The binder covers a patch of β-strands and adjoining loops on a Zn-ribbon domain-containing OB-fold protein from Rhodoligotrophos. This surface mixes charged and nonpolar side chains with glycines that leave the backbone accessible. The binder is a 116-residue nanobody, and numbering runs sequentially along each chain rather than by an antibody scheme.

Target sequence: MNVQTAEETAIQSLAGDAIARGSDGRPVLIGGECGHCGGQMFPRAPVCPACMSEDMRPLELPREGIVYAFTTAHVGPAHWHKPFMVGYVDLPNGVRVFSHLRGEGLRIGDTVQLASGELGRDADGMPIMSFVFQPVERA

Starting nanobody: QVQLVESGGGLVQPRGSLRLSCAASGFTSSNYMSSWYRQAPGKEREMVSTIIGKDDRTNYSDSVKGRFTISRDNAKNTVYLHMNSLKPEDTAVYYCNALAGNRNPWGQGTQVTVSS

Predicted complex (target, then binder):
């Protein structure tokens, strides 16, 4: 019997079906793949932007990628911590994901991995949790 | 074990050309991305170019765009960096990198020196 943590439940309620728990217990992003043309994307669209097919299937995405571009934002939703980094991560299958990015000294070309992170606190002081990409810690 | 071996570096005159190769072993052919990085003395390693996915989508740093071309031959498990119009500021050790699943190997590097 698996027991889901309160933090993981909060992430799923905020991200909807864009995030899932992988077979190893770690989070994984769920993008889309068009059943007609094979186009892959994140987030999953209800209609394929290339061929307008409605045959959009869920697609598990790689958890690691390379920072393509990012910026530091000083303005955003009221309850988010500021400043924060956002940008694009290129995944090995070719999908480019827009995401919060974490890590001191982050550079374009750094290898990053999917994690959960606190974006801010709501009016009740509860953490607003979502997915982020952060540097890979390797020996 | 996944292993990357770079070759093709050397000494070249300004405005010359070189082709670097990065041969991979221990990979099964699957979704992966390959990148070239370089590090000049006293500088941080920087990304030069990437090649991504089954479509071979490419990205280049601004400093090399229009002069360098990344390509790969999946039958040979080899990634190439074609360097043209070389400048002294391209002098660096060039490193090949791959990202495939949980594996992120680096090569040992190959020296490129552009004389003045």
């Amino acid at each position: 019997m698996n027991v889901q943590t309160a933090e993981e439940t909060a992430i799923q309620s905020l991200a909807g079906d864009a995030i899932a728990r992988g077979s190893d217990g770690r989070p994984v992003l769920i993008g889309g793949e068009c059943g007609h043309c094979g186009g892959q994307m994140f987030p999953r669209a209800p209609v394929c932007p290339a061929c307008m097919s409605e045959d959009m299937r869920p697609l598990e995405l790689p958890r690691e990628g390379i920072v393509y571009a990012f910026t530091t934002a000083h303005v955003g939703p009221a309850h988010w911590h500021k400043p924060f980094m956002v940008g694009y991560v290129d995944l090995p299958n070719g999908v480019r994901v827009f995401s919060h990015l974490r890590g001191e000294g982050l550079r374009i070309g750094d290898t990053v991995q999917l994690a959960s992170g606190e974006l801010g606190r709501d009016a009740d002081g509860m953490p607003i949790m979502s997915f982020v990409f952060q540097p890979v810690e390797r020996a | 074990q996944v292993q990357l071996v770079e070759s093709g570096g050397g000494l070249v005159q300004p405005r010359g050309s070189l082709r670097l190769s990065c041969a991979a072993s221990g990979f099964t052919s699957s979704n992966y991305m390959s990148s070239w990085y370089r590090q000049a003395p006293g500088k941080e390693r920087e990304m030069v170019s990437t090649i991504i996915g089954k479509d071979d989508r490419t990205n280049y740093s601004d400093s090399v765009k229009g002069r360098f071309t990344i390509s790969r031959d999946n039958a040979k498990n080899t990634v190439y960096l074609h360097m043209n119009s070389l400048k002294p500021e391209d002098t660096a050790v060039y490193y090949c990198n791959a990202l495939a699943g949980n594996r992120n190997p680096w090569g040992q590097g190959t020296q490129v020196t552009v004389s003045s």

All structures and outcomes here are computed predictions, untested by experiment.

In the starting complex, all three complementarity-determining regions (CDRs) meet the target. CDR1 lies over target I66, D90, P92 and N93, CDR2 faces target Y68, D90 and G94, and CDR3 reaches target E64, G65, P92 and T111. The framework contacts target R107 and G109. Each variant is built on and compared with the baseline, the best design so far, which is initially the starting nanobody. Mutations always refer to the binder.

The G53D variant, modelled in complex with the target, is seemingly a far weaker binder. G53 in CDR2 only grazes target P92, N93 and G94, and with aspartate there the nanobody cannot be placed with confidence. Glycine takes little room and permits unusual backbone angles, so a charged side chain may be hard to accommodate with the surrounding sequence as it stands. The mutation is set aside.

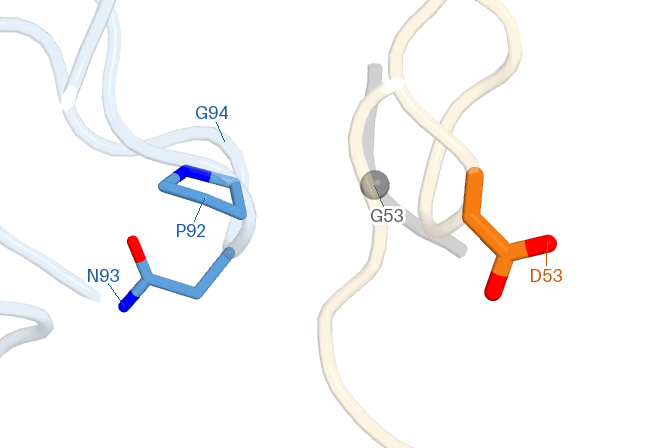
G53D beside target P92, N93 and G94, with the old residue in gray, the new side chain in orange and target residues in blue. Throughout, dashed lines are the polar contacts of just the one model drawn; some don't hold up in repeat predictions, and the text doesn't count them.

Our model suggests that R57T severely hinders recognition of the target. R57 in CDR2 forms a salt bridge with target D90 and a hydrogen bond to the backbone of target G94, although it also lies near the like charge of target R96. The variant has no reliable binding orientation. Threonine is short and neutral, and the lost bonds probably outweigh any relief from repulsion. The baseline keeps R57.

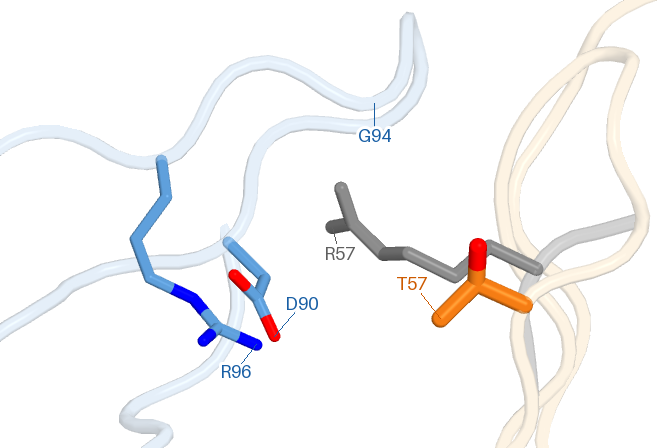
R57T with target D90, G94 and R96.

With L99F, the binder is predicted to bind the target less tightly. L99 in CDR3 rests against target E64, G65 and P92. Phenylalanine keeps these contacts and adds target I66, so lost contact does not explain the result. The rigid ring may simply fit less comfortably than leucine: touching more of a surface need not mean complementing it better. Leucine stays.

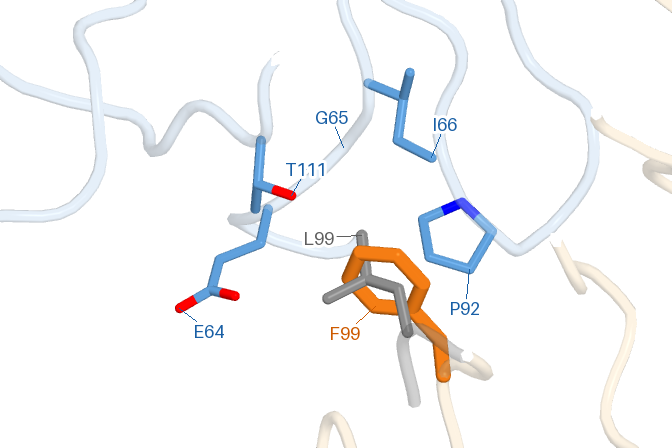
L99F among target E64, G65, I66, P92 and T111.

Judged against the baseline, R57H confers greatly diminished predicted binding. Where arginine bonds to target D90 and G94, histidine yields no convincing complex. It can donate a hydrogen bond, but it is shorter and mostly uncharged at neutral pH, which suggests that polarity alone is insufficient here. The baseline is unchanged.

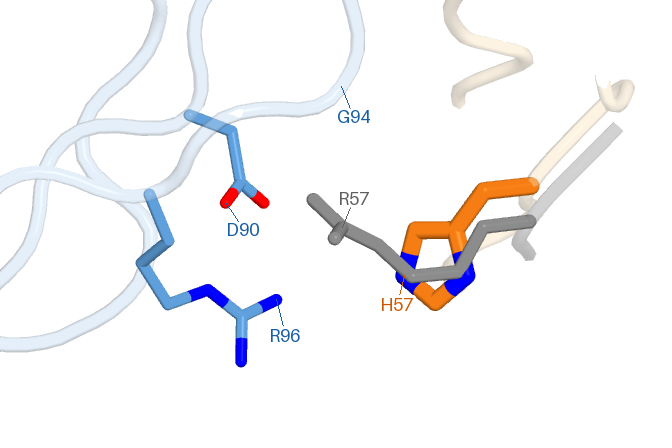
R57H beside target D90, G94 and R96.

The L99V variant, modelled with the target, is seemingly a weaker binder. Valine still touches target E64 and P92 but no longer reaches G65, and the binder's framework residue E44 stops packing against target R107. Valine is one carbon smaller than leucine and branches closer to the backbone. Taken with L99F, this suggests that size and shape matter as well as hydrophobicity, and L99 is retained.

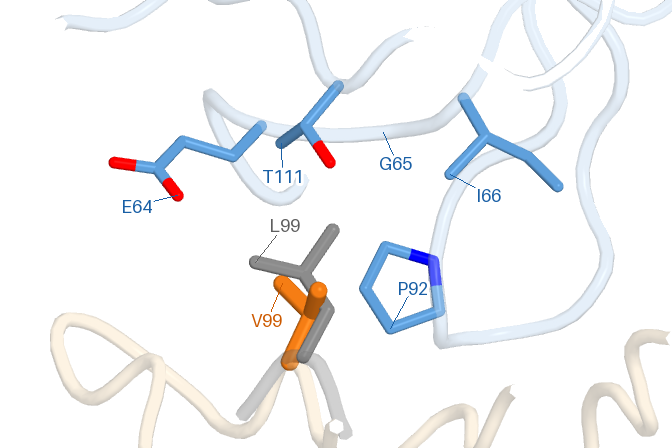
L99V among target E64, G65, I66, P92 and T111.

Our model suggests that S29L+D56G+L99R strongly hinders recognition of the target. Neither S29 in CDR1 nor D56 in CDR2 makes a persistent contact in the baseline, whereas L99 lies against target E64, G65 and P92. The variant finds no dependable placement. A charge at position 99 is a plausible cause, but this comparison cannot separate the three mutations, and none is kept.

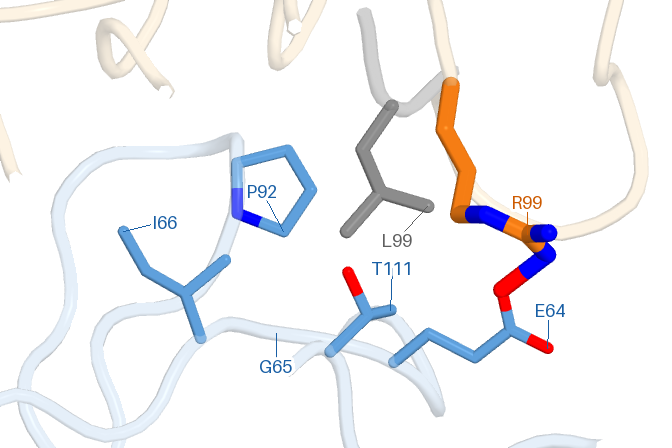
L99R from S29L+D56G+L99R, with target E64, G65, I66, P92 and T111.

With S35Q, the binder is expected to hold the target less tightly. S35, at the end of CDR1, just brushes target I66, and the longer glutamine packs against it. Closer contact is not necessarily favorable: a polar amide beside a hydrocarbon side chain may shed water without gaining a hydrogen bond in return. Serine remains in the baseline.

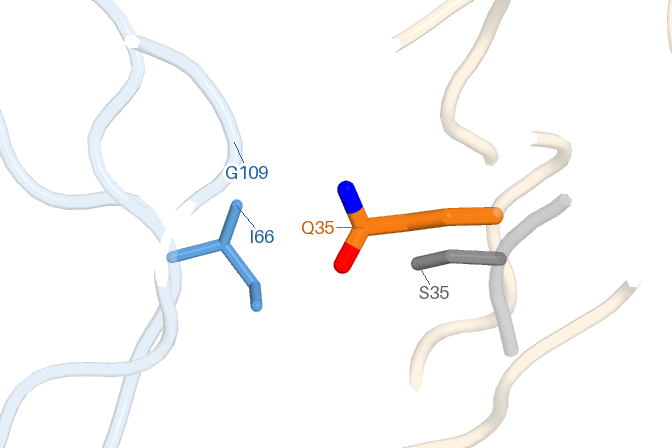
S35Q beside target I66 and G109.

Judged against the baseline, L99R alone confers much poorer predicted binding. Leucine's packing against target E64, G65 and P92 gives way to an uncertain complex. Although target E64 offers an opposite charge, a salt bridge also requires suitable geometry, and this site apparently prefers a compact nonpolar group. The mutation is rejected, and it could by itself account for the result of S29L+D56G+L99R.

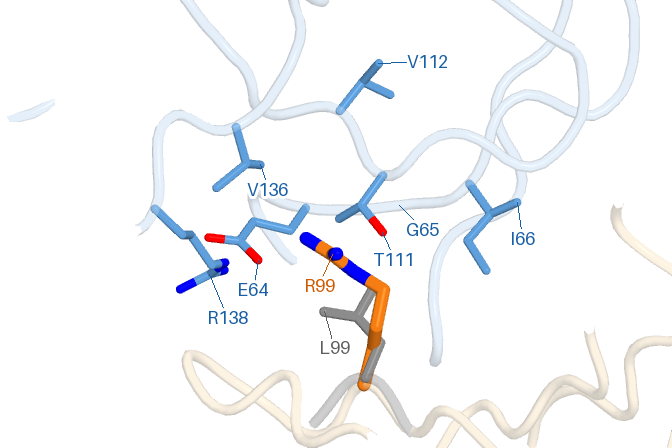
L99R overlaid on the baseline pose, with target residues including E64, G65, I66 and T111.

The R57L variant, modelled in complex with the target, is seemingly a far weaker binder. Leucine can reproduce neither the salt bridge to target D90 nor the hydrogen bond to target G94, and no clear binding mode emerges. Small polar, aromatic and aliphatic replacements all fare badly, pointing to a need for arginine's combination of reach, charge and hydrogen bond donors. R57 stays.

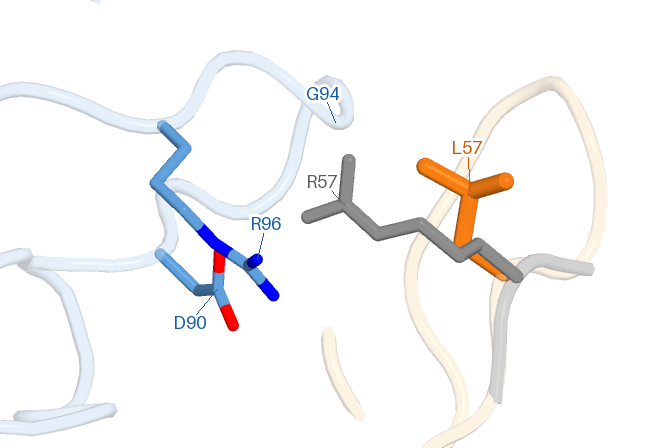
R57L overlaid on the baseline pose, with target D90, G94 and R96.

Our model suggests that M33F+K54R+R103G greatly hinders recognition of the target. M33 in CDR1 lies across target I66, D90 and P92, while K54 in CDR2 and R103 in CDR3 make no lasting contact. The variant cannot be positioned reliably. A stiff ring may fail to follow a surface that flexible methionine fits, but that effect is not isolated. All three mutations are discarded.

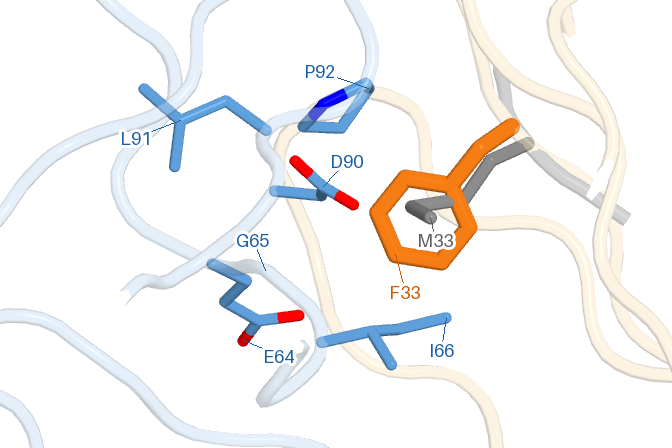
M33F among target E64, G65, I66, D90, L91 and P92.

With I52L, the binder is predicted to bind far less tightly. I52 in CDR2 sits against target D90, whereas the leucine variant has no well-defined position on the target. Because the two residues are isomers, shape is the likely explanation: isoleucine's branch at the β-carbon may support the local packing or the conformation of CDR2. The baseline keeps isoleucine.

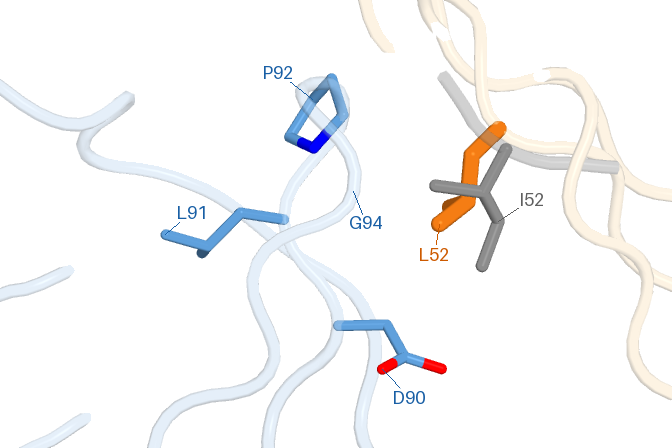
I52L beside target D90, L91, P92 and G94.

Judged against the baseline, T28S+I52F+L99R confers sharply diminished binding in the model. T28 in CDR1 has no stable contact, but I52 meets target D90 and L99 meets target E64, G65 and P92. No trustworthy complex results, and the variant is dropped. Since L99R is so damaging alone, little can be learned here about its companions.

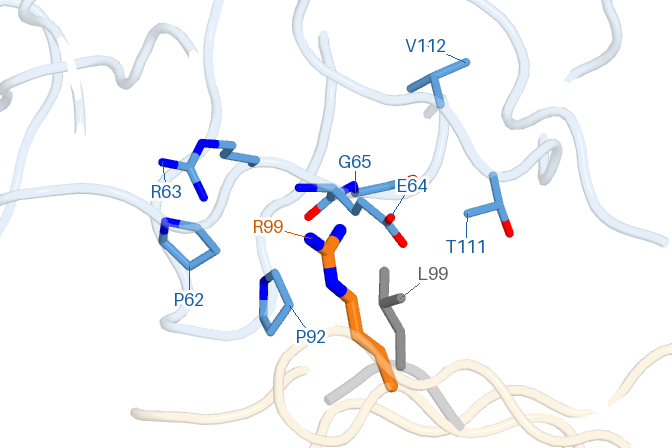
L99R from T28S+I52F+L99R, overlaid on the baseline pose near target E64, G65, P92 and T111.

The R103D variant, modelled in complex with the target, is seemingly a stronger binder. Neither arginine nor aspartate at this CDR3 position contacts the target consistently, but the neighboring binder residue N104 now packs against target R138. The benefit is presumably indirect. Reversing the charge may adjust the loop or ease its approach to that positively charged target residue. R103D is carried forward into the new baseline.

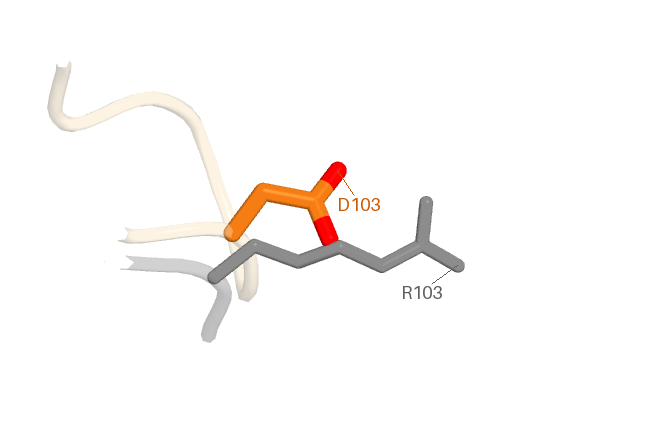
R103D, with no target residue close enough to be drawn.

Our model suggests that I52L+L99R+A100L severely hinders recognition of the target. A100 in CDR3 has no regular contact, while I52 and L99 pack around target D90 and P92, respectively. The variant lacks a credible bound arrangement. I52L and L99R are each harmful in the starting design, so the effect of A100L remains unknown. The baseline still carries only R103D.

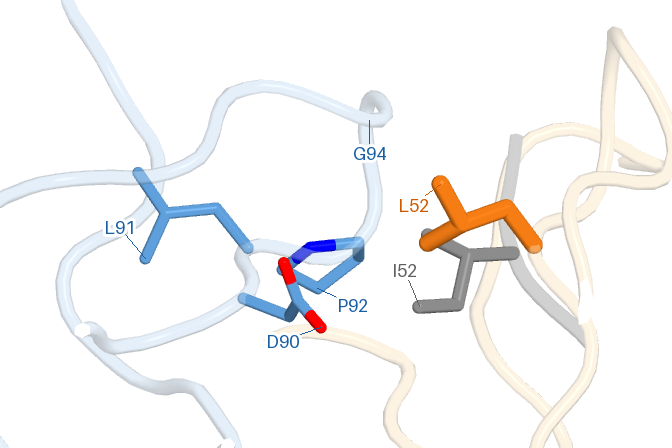
I52L from I52L+L99R+A100L, overlaid on the baseline pose with target D90, L91, P92 and G94.

With Y32I+G53D+K54R, the binder is predicted to bind the target more tightly. Whereas K54 has no steady partner, R54 forms a hydrogen bond to the backbone of target G38 and packs against target Q40 and N93. Position 32 in CDR1 skims target P92 both before and after, and D53 loses glycine's light contact with the target loop from P92 to G94. Nearby, binder N31 gains contact with target P92, and binder I52 shifts from target D90 to G94.

Arginine's broad guanidinium group suits both backbone bonding and packing, making R54 an attractive explanation, but no variant isolates it. G53D is very unfavorable alone in the starting design, so its effect appears to depend on context, perhaps on how CDR2 sits. All three mutations join R103D in the baseline.

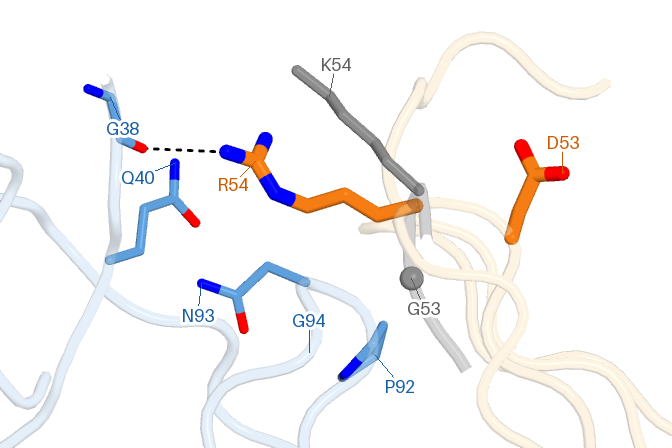
K54R and G53D with target G38, Q40, P92, N93 and G94.

Judged against this baseline, I52W confers greatly diminished predicted binding. I52 now rests on target G94, and with tryptophan the nanobody's placement becomes uncertain. The bulky indole probably cannot fit so near the target backbone. Together with I52L, this suggests a site with strict requirements for shape, and isoleucine is kept.

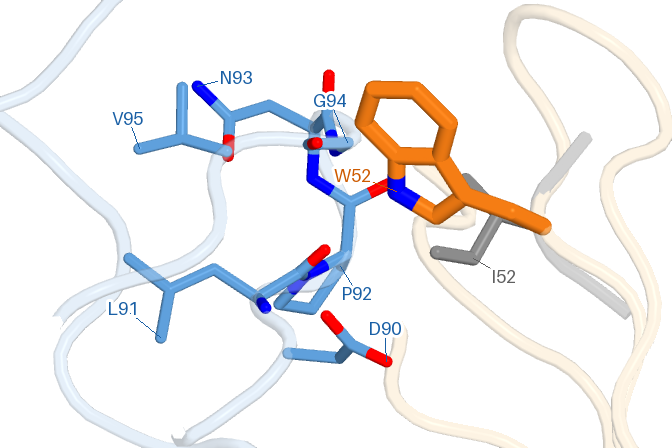
I52W overlaid on the baseline pose, with target residues D90 through V95.

The T28S variant, modelled with the target, is seemingly about as good a binder as the baseline. Neither side chain at this CDR1 position makes a sustained contact, so removing a methyl group while keeping the hydroxyl probably matters little to the interface. The mutation is not adopted.

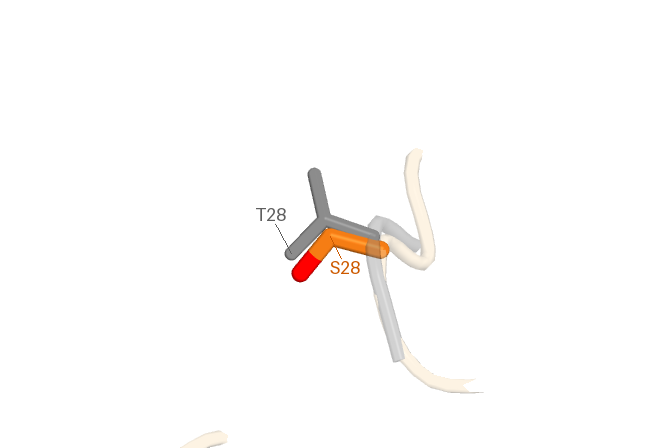
T28S, with no target residue near enough to be drawn.

The best design overall is Y32I+G53D+K54R+R103D. It is predicted to bind better than the starting nanobody, and its interface is modelled with moderate confidence.

Final nanobody: QVQLVESGGGLVQPRGSLRLSCAASGFTSSNIMSSWYRQAPGKEREMVSTIIDRDDRTNYSDSVKGRFTISRDNAKNTVYLHMNSLKPEDTAVYYCNALAGNDNPWGQGTQVTVSS

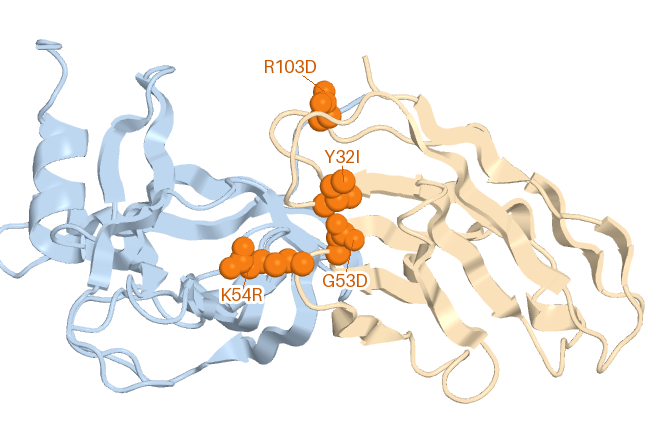
The whole final complex, with the target in pale blue, the binder in pale orange and the side chains that differ from the start as orange spheres.

Against this target, the predictions favor long polar side chains arranged around closely fitted nonpolar ones. Binder position 57 calls for arginine to engage target D90 and the G94 backbone, alongside binder N59, which bonds to D90 and lies against target Y68. Arginine at binder position 54, accompanied by I32 and D53, extends the interface to target G38, Q40 and N93. For packing, the predictions prefer isoleucine at 52, against target G94, and leucine at 99, against target E64, G65, I66, P92 and T111. At binder position 103, outside direct contact, aspartate is favored over arginine.

Other contacts appear in the final model without having been tested singly. Binder M33 spans target I66, D90 and P92, and binder N31 meets target P92 and N93. In the framework, Y37 and M47 engage target G109, while E44 and the R45 backbone engage target R107.

The predictions argue against replacing binder R57, reshaping or enlarging I52, placing glutamine at 35, or exchanging L99 for a smaller, aromatic or, above all, positively charged residue. At these positions they favor a side chain whose shape and chemistry match the surface over one that merely touches more of it.